# Mutating an antibody Fv against a Bradyrhizobium RAMA domain-containing protein

Target, the RAMA domain-containing protein: MSNSITFNVTDPVLAMQVAELIARYEGKSTAPKAEQQPTEGNKPLVGITNGRRVEIPHGEQLWHNYLGTDLHATVENGMIRFEDKIYDSPSKAALVAGLTVNKSCNTPNGYKWWNVKRDGKWIPIEKLAE

Starting Fv, numbered sequentially along each chain: VH: EVKLEESGGGLVQPGGSMKLSCAASGFSISNRYMDWVRQSPEKGLEWVAEITNRNGKIAIHYAESVKGRFTVSRDDSKSSVYLQMNSLRAEDTGIYYCSGAVFFYWGQGTLVTVSA VL: QVVLTQSPGIMSASPGEKVTITCSASSSVSNIYWFQQKPGTSPKLWIYSTSNLASGVPARFRGSGSGTSYSLTISRMEAEDAATYYCQQRSKNYVTFGGGTKLEIK

Computed backbone of the complex, before any changes:
Amino acid sequence: MSNSITFNVTDPVLAMQVAELIARYEGKSTAPKAEQQPTEGNKPLVGITNGRRVEIPHGEQLWHNYLGTDLHATVENGMIRFEDKIYDSPSKAALVAGLTVNKSCNTPNGYKWWNVKRDGKWIPIEKLAE
Amino acid sequence: EVKLEESGGGLVQPGGSMKLSCAASGFSISNRYMDWVRQSPEKGLEWVAEITNRNGKIAIHYAESVKGRFTVSRDDSKSSVYLQMNSLRAEDTGIYYCSGAVFFYWGQGTLVTVSA
Amino acid sequence: QVVLTQSPGIMSASPGEKVTITCSASSSVSNIYWFQQKPGTSPKLWIYSTSNLASGVPARFRGSGSGTSYSLTISRMEAEDAATYYCQQRSKNYVTFGGGTKLEIK
């Protein structure tokens, strides 16, 4: 009685390596290690852009339409959640979000790239600078 | 949580055909790159194909080693991507990964073995 | 097509030792991406756009380089860093990976 996996391999080292990958994959497949949990609390995101302080409350929704794709993020305890990951700056979050759509994306200014809703209108987060 | 789950791998004879599927959950595949990457001990990681839908424009690219033999497709309503593999060769043997959002997300892989 | 050559293919490092893995491109590229893979698991994006650490990656990792010469550096080796590391470049119509560097703990 054989399982249906057959290798037509003349190199026994290769055969061992493929079998080892299969065994390790089945035996060692784990969920990605969870990101470090945000610290408890409702800290705002605080940053400096063009020498001015920007503060965005915890829970605020961020948005950008990039190449026709609406990308959403949330301020979470002083950081930015995009999909299932947390980033410690608007520019890092923007680069990651942009790279999921455009593999050539580089170095966006997150304070100009992300928008927050104020008075019914989406405005760049840099406009909240004091 | 983001998950990609590949299926459809198995044993196939040279010259045969096989279709792989990848089901995505926890993120939208609309307007995102979805890729197939394969792995063997001899070649390590080898990119196979990309498919994206950017503003309604589908763009598809293949590695030279599979062009003309493999076809990638997508069904956004099922959050799924497919890889039709025809005229299979021994060198196509490997673990096939579905990867999403320009390699930010990876499935567990499915084994394809091409052997007489 | 751009070919990526990683060096060394295999190396060992003691805990606390500085580790450098190189990735050379056959022609100039804009960025290199690094992936970590442990036995029995899928690759993980580790460093994106040459120098940015992916979420959850320890601060002891660094990515650097430009043009045709790139590197991944670990300032102080930890046992959990033992893995295979792949570099990747992204072109408009294709993607290529390096051959990998297997990093072992002594």
């Amino acid at each position: 009685m054989s399982n249906s996996i057959t290798f037509n391999v003349t190199d026994p080292v290769l055969a061992m390596q493929v079998a080892e990958l299969i065994a390790r994959y089945e035996g060692k497949s784990t969920a990605p290690k969870a990101e470090q949990q945000p610290t408890e609390g409702n800290k705002p995101l605080v940053g400096i852009t063009n020498g001015r302080r920007v503060e965005i409350p915890h829970g605020e929704q961020l948005w950008h339409n990039y190449l026709g794709t609406d990308l959403h993020a949330t301020v979470e305890n002083g950081m930015i959640r995009f999909e299932d990951k947390i980033y410690d700056s608007p520019s890092k979050a923007a680069l990651v979000a942009g790279l999921t759509v455009n593999k050539s994306c580089n170095t966006p200014n997150g304070y100009k790239w992300w928008n927050v809703k104020r008075d019914g209108k989406w405005i760049p987060i840099e406009k909240l600078a004091e | 949580e983001v998950k990609l789950e590949e299926s459809g791998g198995g044993l196939v004879q040279p010259g045969g055909s096989m279709k792989l599927s990848c089901a995505a959950s926890g993120f939208s595949i609309s307007n995102r790159y979805m890729d197939w990457v394969r792995q063997s001990p001899e070649k390590g990681l080898e990119w196979v194909a990309e498919i994206t839908n950017r503003n309604g424009k589908i763009a598809i690219h293949y590695a030279e080693s599979v062009k003309g033999r493999f076809t990638v497709s997508r069904d956004d309503s099922k959050s799924s991507v497919y890889l039709q593999m025809n005229s299979l060769r021994a060198e196509d043997t490997g673990i096939y990964y579905c990867s999403g959002a320009v390699f930010f997300y990876w499935g567990q892989g499915t084994l394809v073995t091409v052997s007489a | 097509q751009v070919v990526l050559t990683q060096s060394p293919g295999i190396m060992s490092a003691s805990p606390g030792e500085k580790v450098t893995i190189t990735c050379s491109a056959s022609s100039s590229v804009s960025n290199i991406y690094w992936f970590q893979q442990k036995p029995g698991t899928s690759p993980k994006l580790w460093i994106y756009s040459t120098s940015n650490l992916a979420s959850g990656v320890p601060a002891r990792f660094r990515g650097s380089g430009s043009g045709t010469s790139y590197s991944l550096t670990i300032s102080r080796m930890e046992a959990e860093d033992a893995a295979t590391y792949y570099c990747q470049q992204r072109s408009k119509n294709y993607v290529t990976f390096g051959g990998g560097t297997k990093l072992e703990i002594k």

All structures and binding effects here were computed, not measured.

## Trial 1

Heavy-chain p.Val102Pro/p.Tyr105Ala came with light-chain p.Ser55Met. In CDR-H3, Val102 had rested against target Leu99, Thr100 and Lys103, and Tyr105 had hydrogen-bonded to target Glu83. Ser55, in CDR-L2, had touched target Lys85 and bonded to the Ile86 backbone.

Introducing these mutations decreased the predicted affinity, so the starting design remained the incumbent. Pro102 lost Lys103, Ala105 made no lasting contact, and Met55 touched only Ile86. The binder shifted, and heavy-chain Phe104 and light-chain Tyr48 both lost target Leu99. The missing hydrogen bonds and looser packing probably contributed, though no single mutation can be blamed.

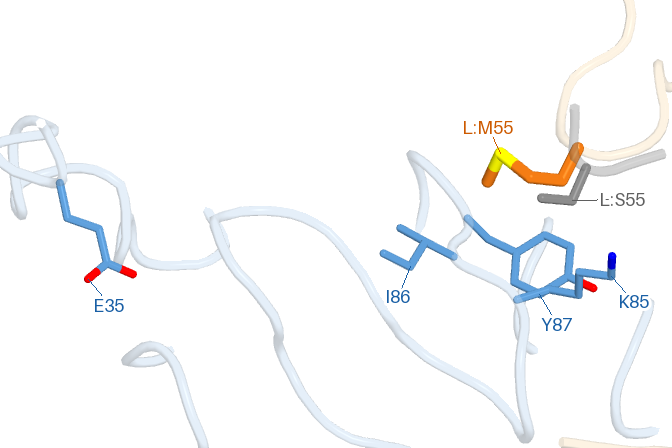
Light-chain p.Ser55Met with target Glu35, Lys85, Ile86 and Tyr87; in close-ups the old side chain is gray, the new one orange and the target's residues blue. Here and below, any dashes link polar atoms that lie close in one sampled model; some don't hold up in repeat predictions, and the text doesn't count them.

## Trial 2

The light chain received p.Asn31Tyr/p.Ser55Tyr/p.Arg90Ile. Asn31 in CDR-L1 had made no consistent contact, Ser55 had met target Lys85 and Ile86, and Arg90 in CDR-L3 had lain against target Lys103.

The resulting interface was predicted to be more stable, and this design became the incumbent. The binder repositioned, with Tyr31 hydrogen-bonding to the Lys103 backbone, Tyr55 lying against Lys85 and Ile86, and Ile90 keeping the Lys103 contact. Longer reach at 31, a broad ring at 55 and one less positive charge beside a lysine could each have helped.

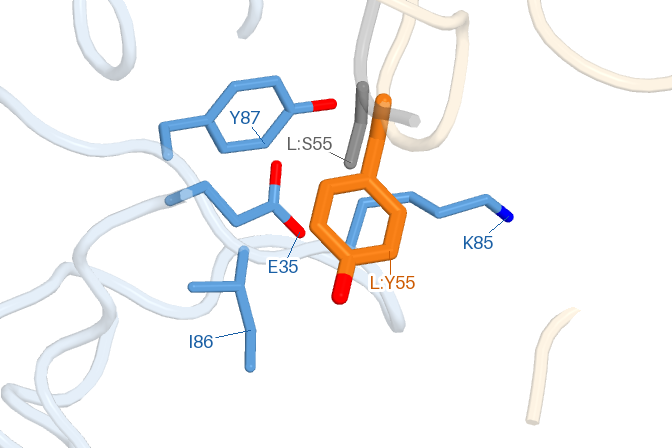
Light-chain p.Ser55Tyr with target Glu35, Lys85, Ile86 and Tyr87.

## Trial 3

Heavy-chain p.Arg54Lys was combined with light-chain p.Tyr31Asn/p.Ile90Ala. Arg54 in CDR-H2 had bonded to the backbone of target Val101, while Tyr31 and Ile90 had both engaged target Lys103.

Association was predicted to be disfavored relative to the incumbent, which stayed. Lys54 only grazed Val101 and Asn31 lost its hold, although Ala90 still touched Lys103. The backbone of light-chain Lys92 also lost its bond to Lys103. Together, the mutations likely cost too much hydrogen bonding around the end of the target's helix.

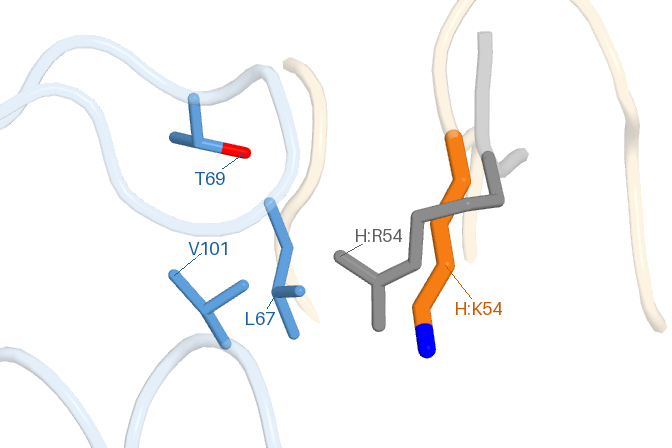
Heavy-chain p.Arg54Lys with target Leu67, Thr69 and Val101.

## Trial 4

Light-chain p.Tyr33Arg replaced a CDR-L1 residue that had only brushed Leu99 on the target's helix.

Introducing it increased the predicted affinity, and Arg33 was carried forward in the new incumbent. The arginine was just as marginal a partner for Leu99, so the contacts did not explain the gain.

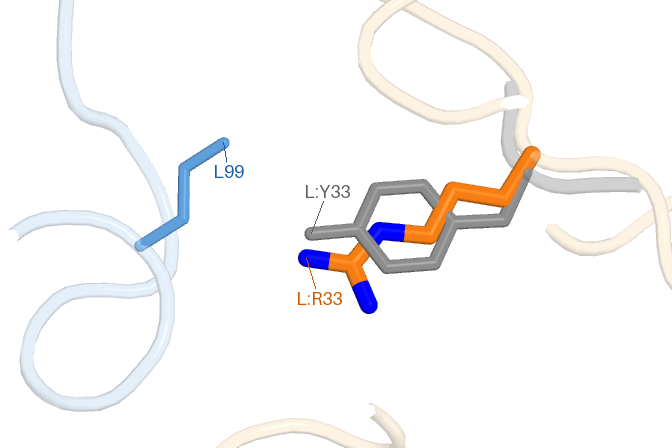
Light-chain p.Tyr33Arg with target Leu99, the old binder laid onto the new pose.

## Trial 5

Light-chain p.Tyr55Leu replaced the ring that had covered Lys85 and Ile86 on a target strand.

The modelled interface was much less stable, and the incumbent stood. Leu55 retained only Lys85, and heavy-chain Asn31 lost a hydrogen bond to the backbone of target Gly68. As this mutation came alone, it suggested that hydrophobicity was not enough here: a flat ring probably suited the strand better than a branched side chain.

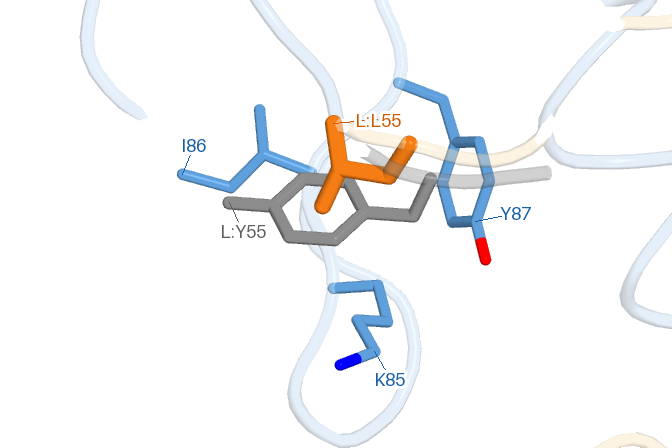
Light-chain p.Tyr55Leu with target Lys85, Ile86 and Tyr87.

## Trial 6

Heavy-chain p.Phe104Trp joined light-chain p.Tyr55Phe/p.Ser91Leu. Phe104 in CDR-H3 had sat against target Val96, Leu99 and Thr100, and Tyr55 against Lys85 and Ile86. Ser91 in CDR-L3 had bonded to target Lys103 through its own backbone.

Predicted association was about on par with the incumbent, which was retained. Trp104 kept the helix contacts and added a bond to the Leu99 backbone, while Leu91 preserved the bond to Lys103. Phe55, like leucine, touched only Lys85, which hinted that the ring mattered more than the Ile86 contact. Gains and losses could also have cancelled.

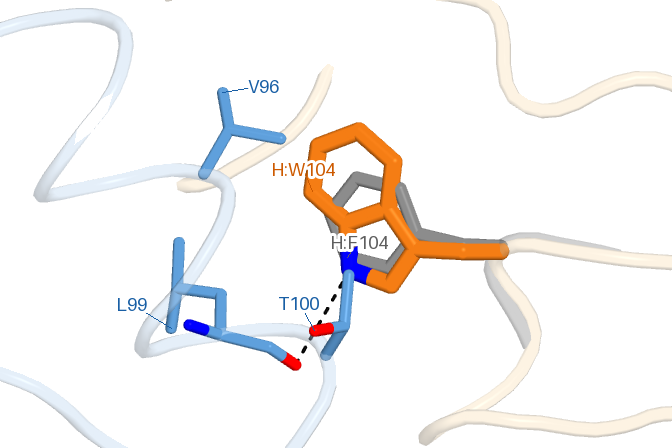
Heavy-chain p.Phe104Trp with target Val96, Leu99 and Thr100, the old binder laid onto the new pose.

## Trial 7

Heavy-chain p.Asn55Asp altered a CDR-H2 residue that had skimmed Leu67 and Gly68 in a target loop.

Introducing it decreased the predicted affinity, and it was dropped. Asp55 had no persistent target contact. A carboxylate may have been unwelcome beside this uncharged stretch, but such faint contacts made that uncertain.

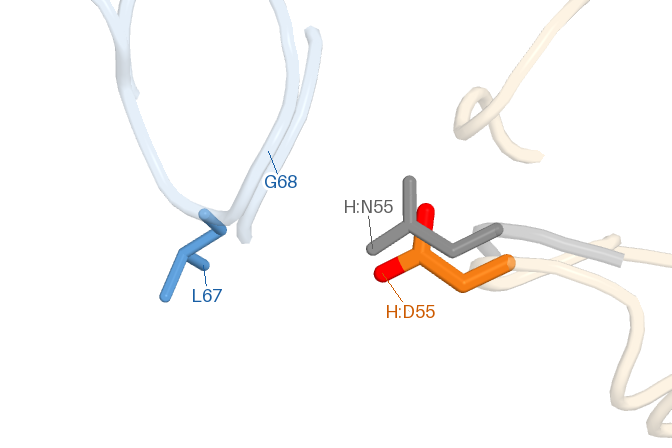
Heavy-chain p.Asn55Asp with target Leu67 and Gly68.

## Trial 8

Light-chain p.Ser49Thr added a methyl group in CDR-L2, where serine had scarcely reached target Leu99.

The interface was predicted to be about as stable as before, so the incumbent kept its serine. Thr49 did pack against Leu99, but this small addition apparently counted for little.

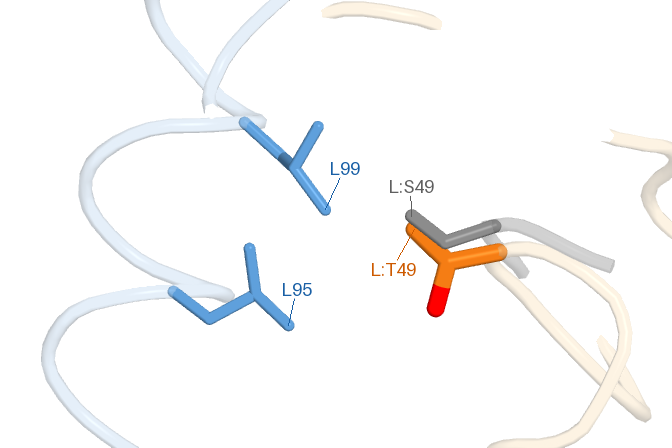
Light-chain p.Ser49Thr with target Leu95 and Leu99.

## Trial 9

Heavy-chain p.Arg32Tyr changed a CDR-H1 arginine that had formed a salt bridge with target Glu83, bonded to the Thr100 backbone and leaned on Thr100 and Val101.

Association was predicted to be strongly disfavored, and the incumbent stayed. The variant could not be placed reliably on the target, so its contacts were unknown. Arginine's charge and reach had linked an acidic loop to the helix, a job that neutral, rigid tyrosine probably could not do.

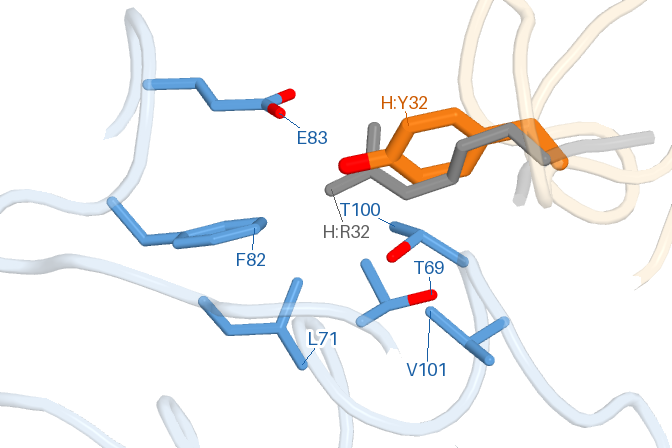
Heavy-chain p.Arg32Tyr with target Thr69, Leu71, Phe82, Glu83, Thr100 and Val101.

## Trial 10

Heavy-chain p.Phe104Thr came with light-chain p.Tyr48Trp/p.Tyr55Asn. Phe104 and framework Tyr48 had together covered the target's helix at Leu95, Val96, Leu99 and Thr100, while Tyr55 had covered Lys85 and Ile86.

Introducing these sharply decreased the predicted affinity, and none was kept. No dependable binding pose emerged. Swapping two rings for small polar groups while enlarging another may have spoiled the fit, but their effects could not be separated.

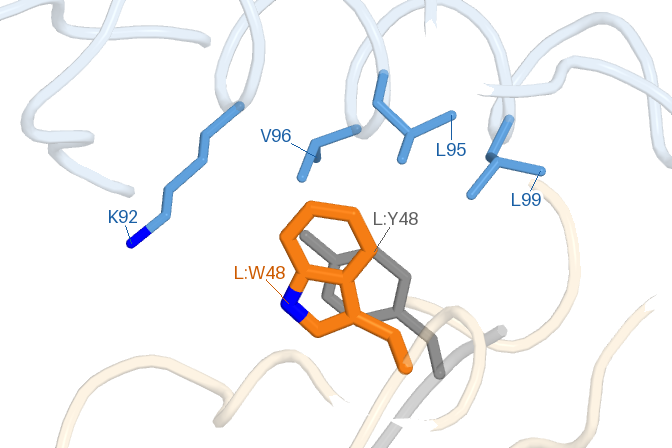
Light-chain p.Tyr48Trp with target Lys92, Leu95, Val96 and Leu99.

## Trial 11

Heavy-chain p.Val102Gly removed the CDR-H3 side chain that had nestled against target Thr100 and Lys103.

The modelled interface was far less stable, leaving the incumbent in place. Gly102 just brushed Leu99 and Lys103, and the binder moved. Heavy-chain Tyr33 picked up target Asn102, while heavy-chain Asp35 formed a salt bridge with Lys103 and Phe103 packed against it. However, heavy-chain Asn31 lost its bond to target Gly68, Tyr105 its packing with Glu83, and light-chain Ser91 its bond to Lys103. Valine had probably filled space and steadied the loop in ways the new contacts could not replace.

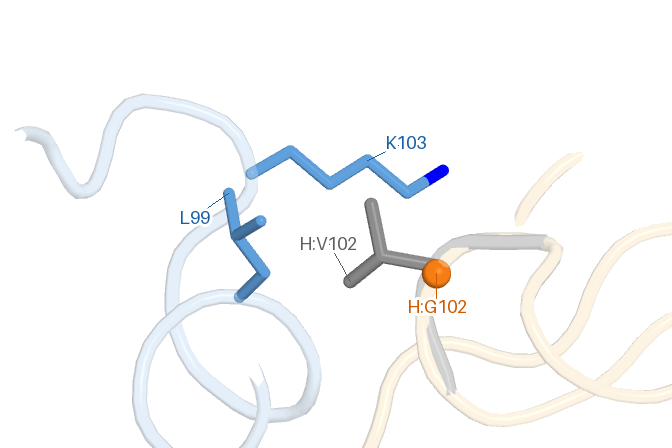
Heavy-chain p.Val102Gly with target Leu99 and Lys103, the old binder laid onto the new pose.

## Trial 12

Heavy-chain p.Asn31Glu accompanied light-chain p.Ser49Ala/p.Lys92Arg. Asn31 in CDR-H1 had bonded to the backbone of target Gly68, Ser49 had grazed Leu99, and the backbone of Lys92 in CDR-L3 had bonded to Lys103.

Predicted association was disfavored relative to the incumbent, and the set was discarded. Ala49 and Arg92 behaved like their predecessors. Glu31 rested on target Thr69 without the Gly68 bond, and heavy-chain Arg32 lost target Val101. That pointed tentatively to the glutamate, whose side chain, unlike asparagine's, cannot normally donate a hydrogen bond.

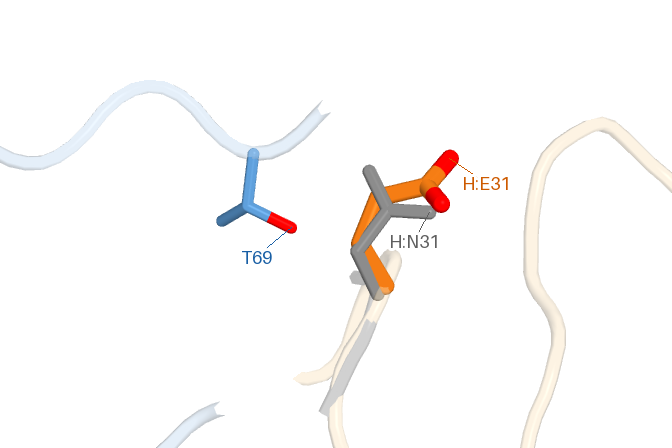
Heavy-chain p.Asn31Glu with target Thr69, the old binder laid onto the new pose.

## Trial 13

Heavy-chain p.Ala101Gly was paired with light-chain p.Arg33Tyr/p.Tyr55Ser, both returns to starting residues. Ala101 in CDR-H3 had touched target Thr100, Arg33 had skimmed Leu99, and Tyr55 had lain on Lys85 and Ile86.

Introducing them greatly decreased the predicted affinity, so the incumbent held. Gly101 barely reached Leu99 and Thr100, and Tyr33 stayed marginal. Ser55 touched Lys85 and Tyr87 and regained its bond to the Ile86 backbone. That apparently did not offset losing the ring, the alanine methyl and the arginine favored in trial 4.

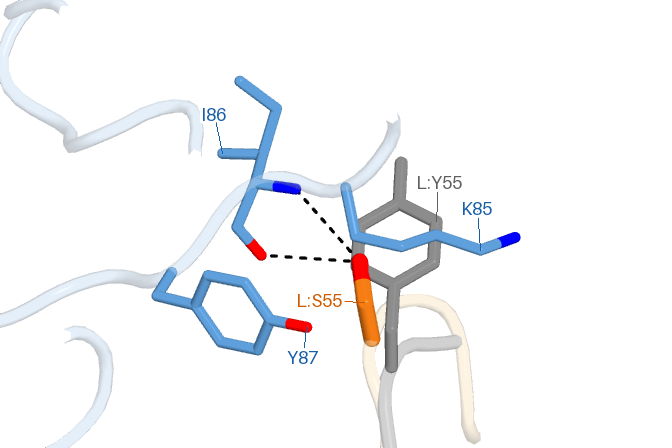
Light-chain p.Tyr55Ser with target Lys85, Ile86 and Tyr87.

## Trial 14

Heavy-chain p.Phe27Lys came with light-chain p.Tyr55Arg/p.Ile90Leu. Phe27 in CDR-H1 had been at the fringe of target Glu83, Tyr55 against Lys85 and Ile86, and Ile90 against Lys103.

The interface was predicted to be much less stable, and the incumbent remained. With no trustworthy pose, the cause was speculative: Arg55 may have repelled Lys85, or Lys27 may have unsettled its own loop.

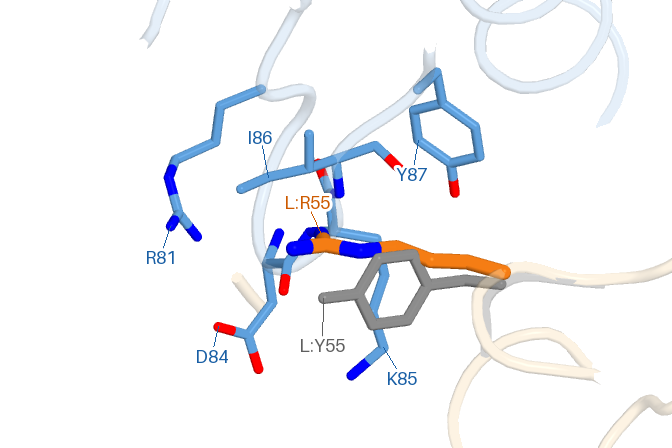
Light-chain p.Tyr55Arg with target Arg81, Asp84, Lys85, Ile86 and Tyr87, the variant laid onto the earlier design's pose.

## Trial 15

The heavy chain received p.Ser30Lys/p.Thr52Val/p.Val102Ile. Ser30 in CDR-H1 had grazed target Thr69, Thr52 in CDR-H2 had made no regular contact, and Val102 had met Thr100 and Lys103.

Association was predicted to be favored, and this design became the incumbent. Lys30 still only grazed Thr69 and Val52 stayed out of contact, but Ile102 now lay along target Val101, Asn102 and Lys103. Heavy-chain Val2 switched its packing from target Asp84 to Glu83, and heavy-chain Tyr33 lost Val101. Better filling by isoleucine would fit the glycine result, although it was not tested alone.

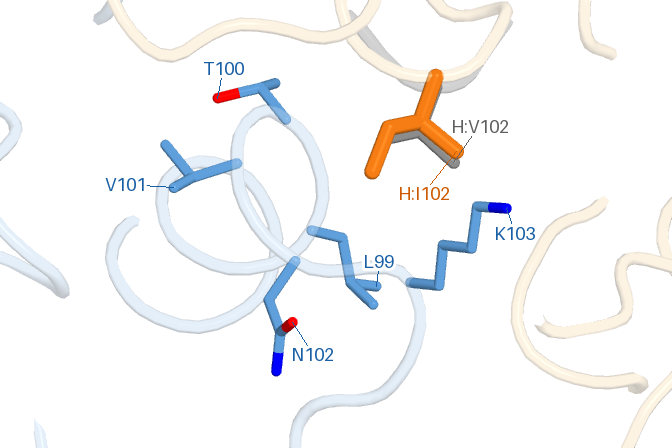
Heavy-chain p.Val102Ile with target Leu99, Thr100, Val101, Asn102 and Lys103.

## Trial 16

The heavy chain received p.Phe27Tyr/p.Arg32Glu/p.Glu50Val. Phe27 had brushed target Glu83, Arg32 had bridged Glu83 to Thr100 and Val101, and Glu50 in CDR-H2 had formed a salt bridge with target Lys103.

Introducing these sharply decreased the predicted affinity, and the incumbent stayed. The binding position was too uncertain to read. Removing both salt bridges and putting a negative charge near Glu83 was the likely cause.

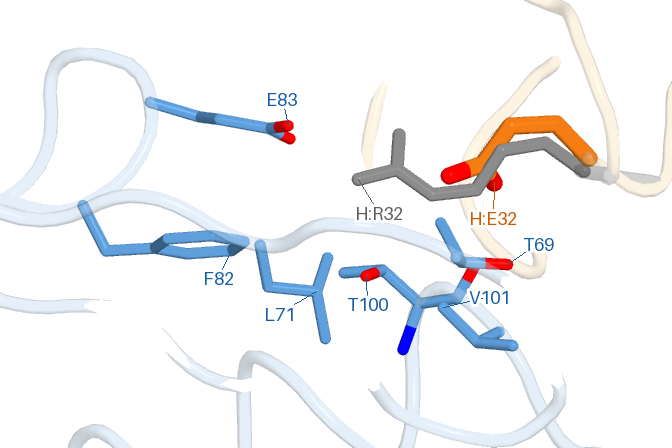
Heavy-chain p.Arg32Glu with target Thr69, Leu71, Phe82, Glu83, Thr100 and Val101, the variant laid onto the earlier design's pose.

## The final design

The best design overall came from trial 15: VH: EVKLEESGGGLVQPGGSMKLSCAASGFSIKNRYMDWVRQSPEKGLEWVAEIVNRNGKIAIHYAESVKGRFTVSRDDSKSSVYLQMNSLRAEDTGIYYCSGAIFFYWGQGTLVTVSA VL: QVVLTQSPGIMSASPGEKVTITCSASSSVSYIRWFQQKPGTSPKLWIYSTSNLAYGVPARFRGSGSGTSYSLTISRMEAEDAATYYCQQISKNYVTFGGGTKLEIK

It carried heavy-chain p.Ser30Lys/p.Thr52Val/p.Val102Ile and light-chain p.Asn31Tyr/p.Tyr33Arg/p.Ser55Tyr/p.Arg90Ile. It was predicted to bind far better than the starting Fv, with a confidently modelled interface.

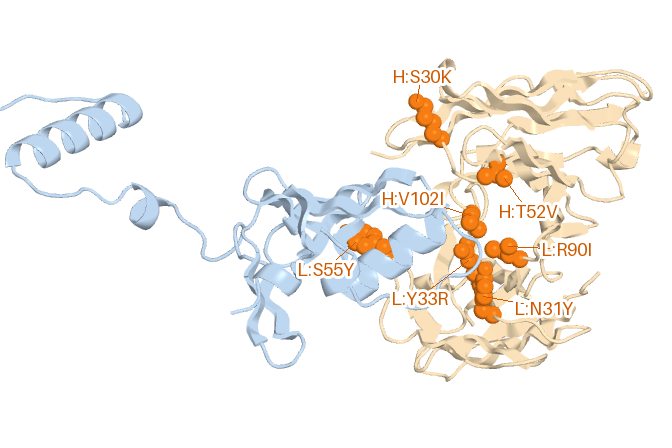
The whole final complex, with the target pale blue, the binder pale orange and side chains that differ from the start as orange spheres.

## What this target wants

The predictions favored aromatic cover for the target's helix from heavy-chain Phe104 and light-chain Tyr48, and another ring, light-chain Tyr55, over target Lys85 and Ile86. Where the helix ended, they favored a branched hydrophobic residue at heavy-chain 102, isoleucine in the best design.

Opposite charges met at heavy-chain Arg32 with target Glu83, and heavy-chain Glu50 with target Lys103. Heavy-chain Tyr105 also held Glu83, and uncharged light-chain Ile90 flanked Lys103. The favored designs hydrogen-bonded to the target's backbone through heavy-chain Asn31 and Arg54 and light-chain Tyr31. Light-chain Arg33 helped for reasons that stayed unclear.

The clearest things to avoid, each tested alone, were tyrosine at heavy-chain 32, glycine at heavy-chain 102, leucine at light-chain 55 and, less severely, aspartate at heavy-chain 55. More tentatively, the predictions also argued against glutamate at heavy-chain 31 or 32, and against any non-aromatic replacement for light-chain Tyr55.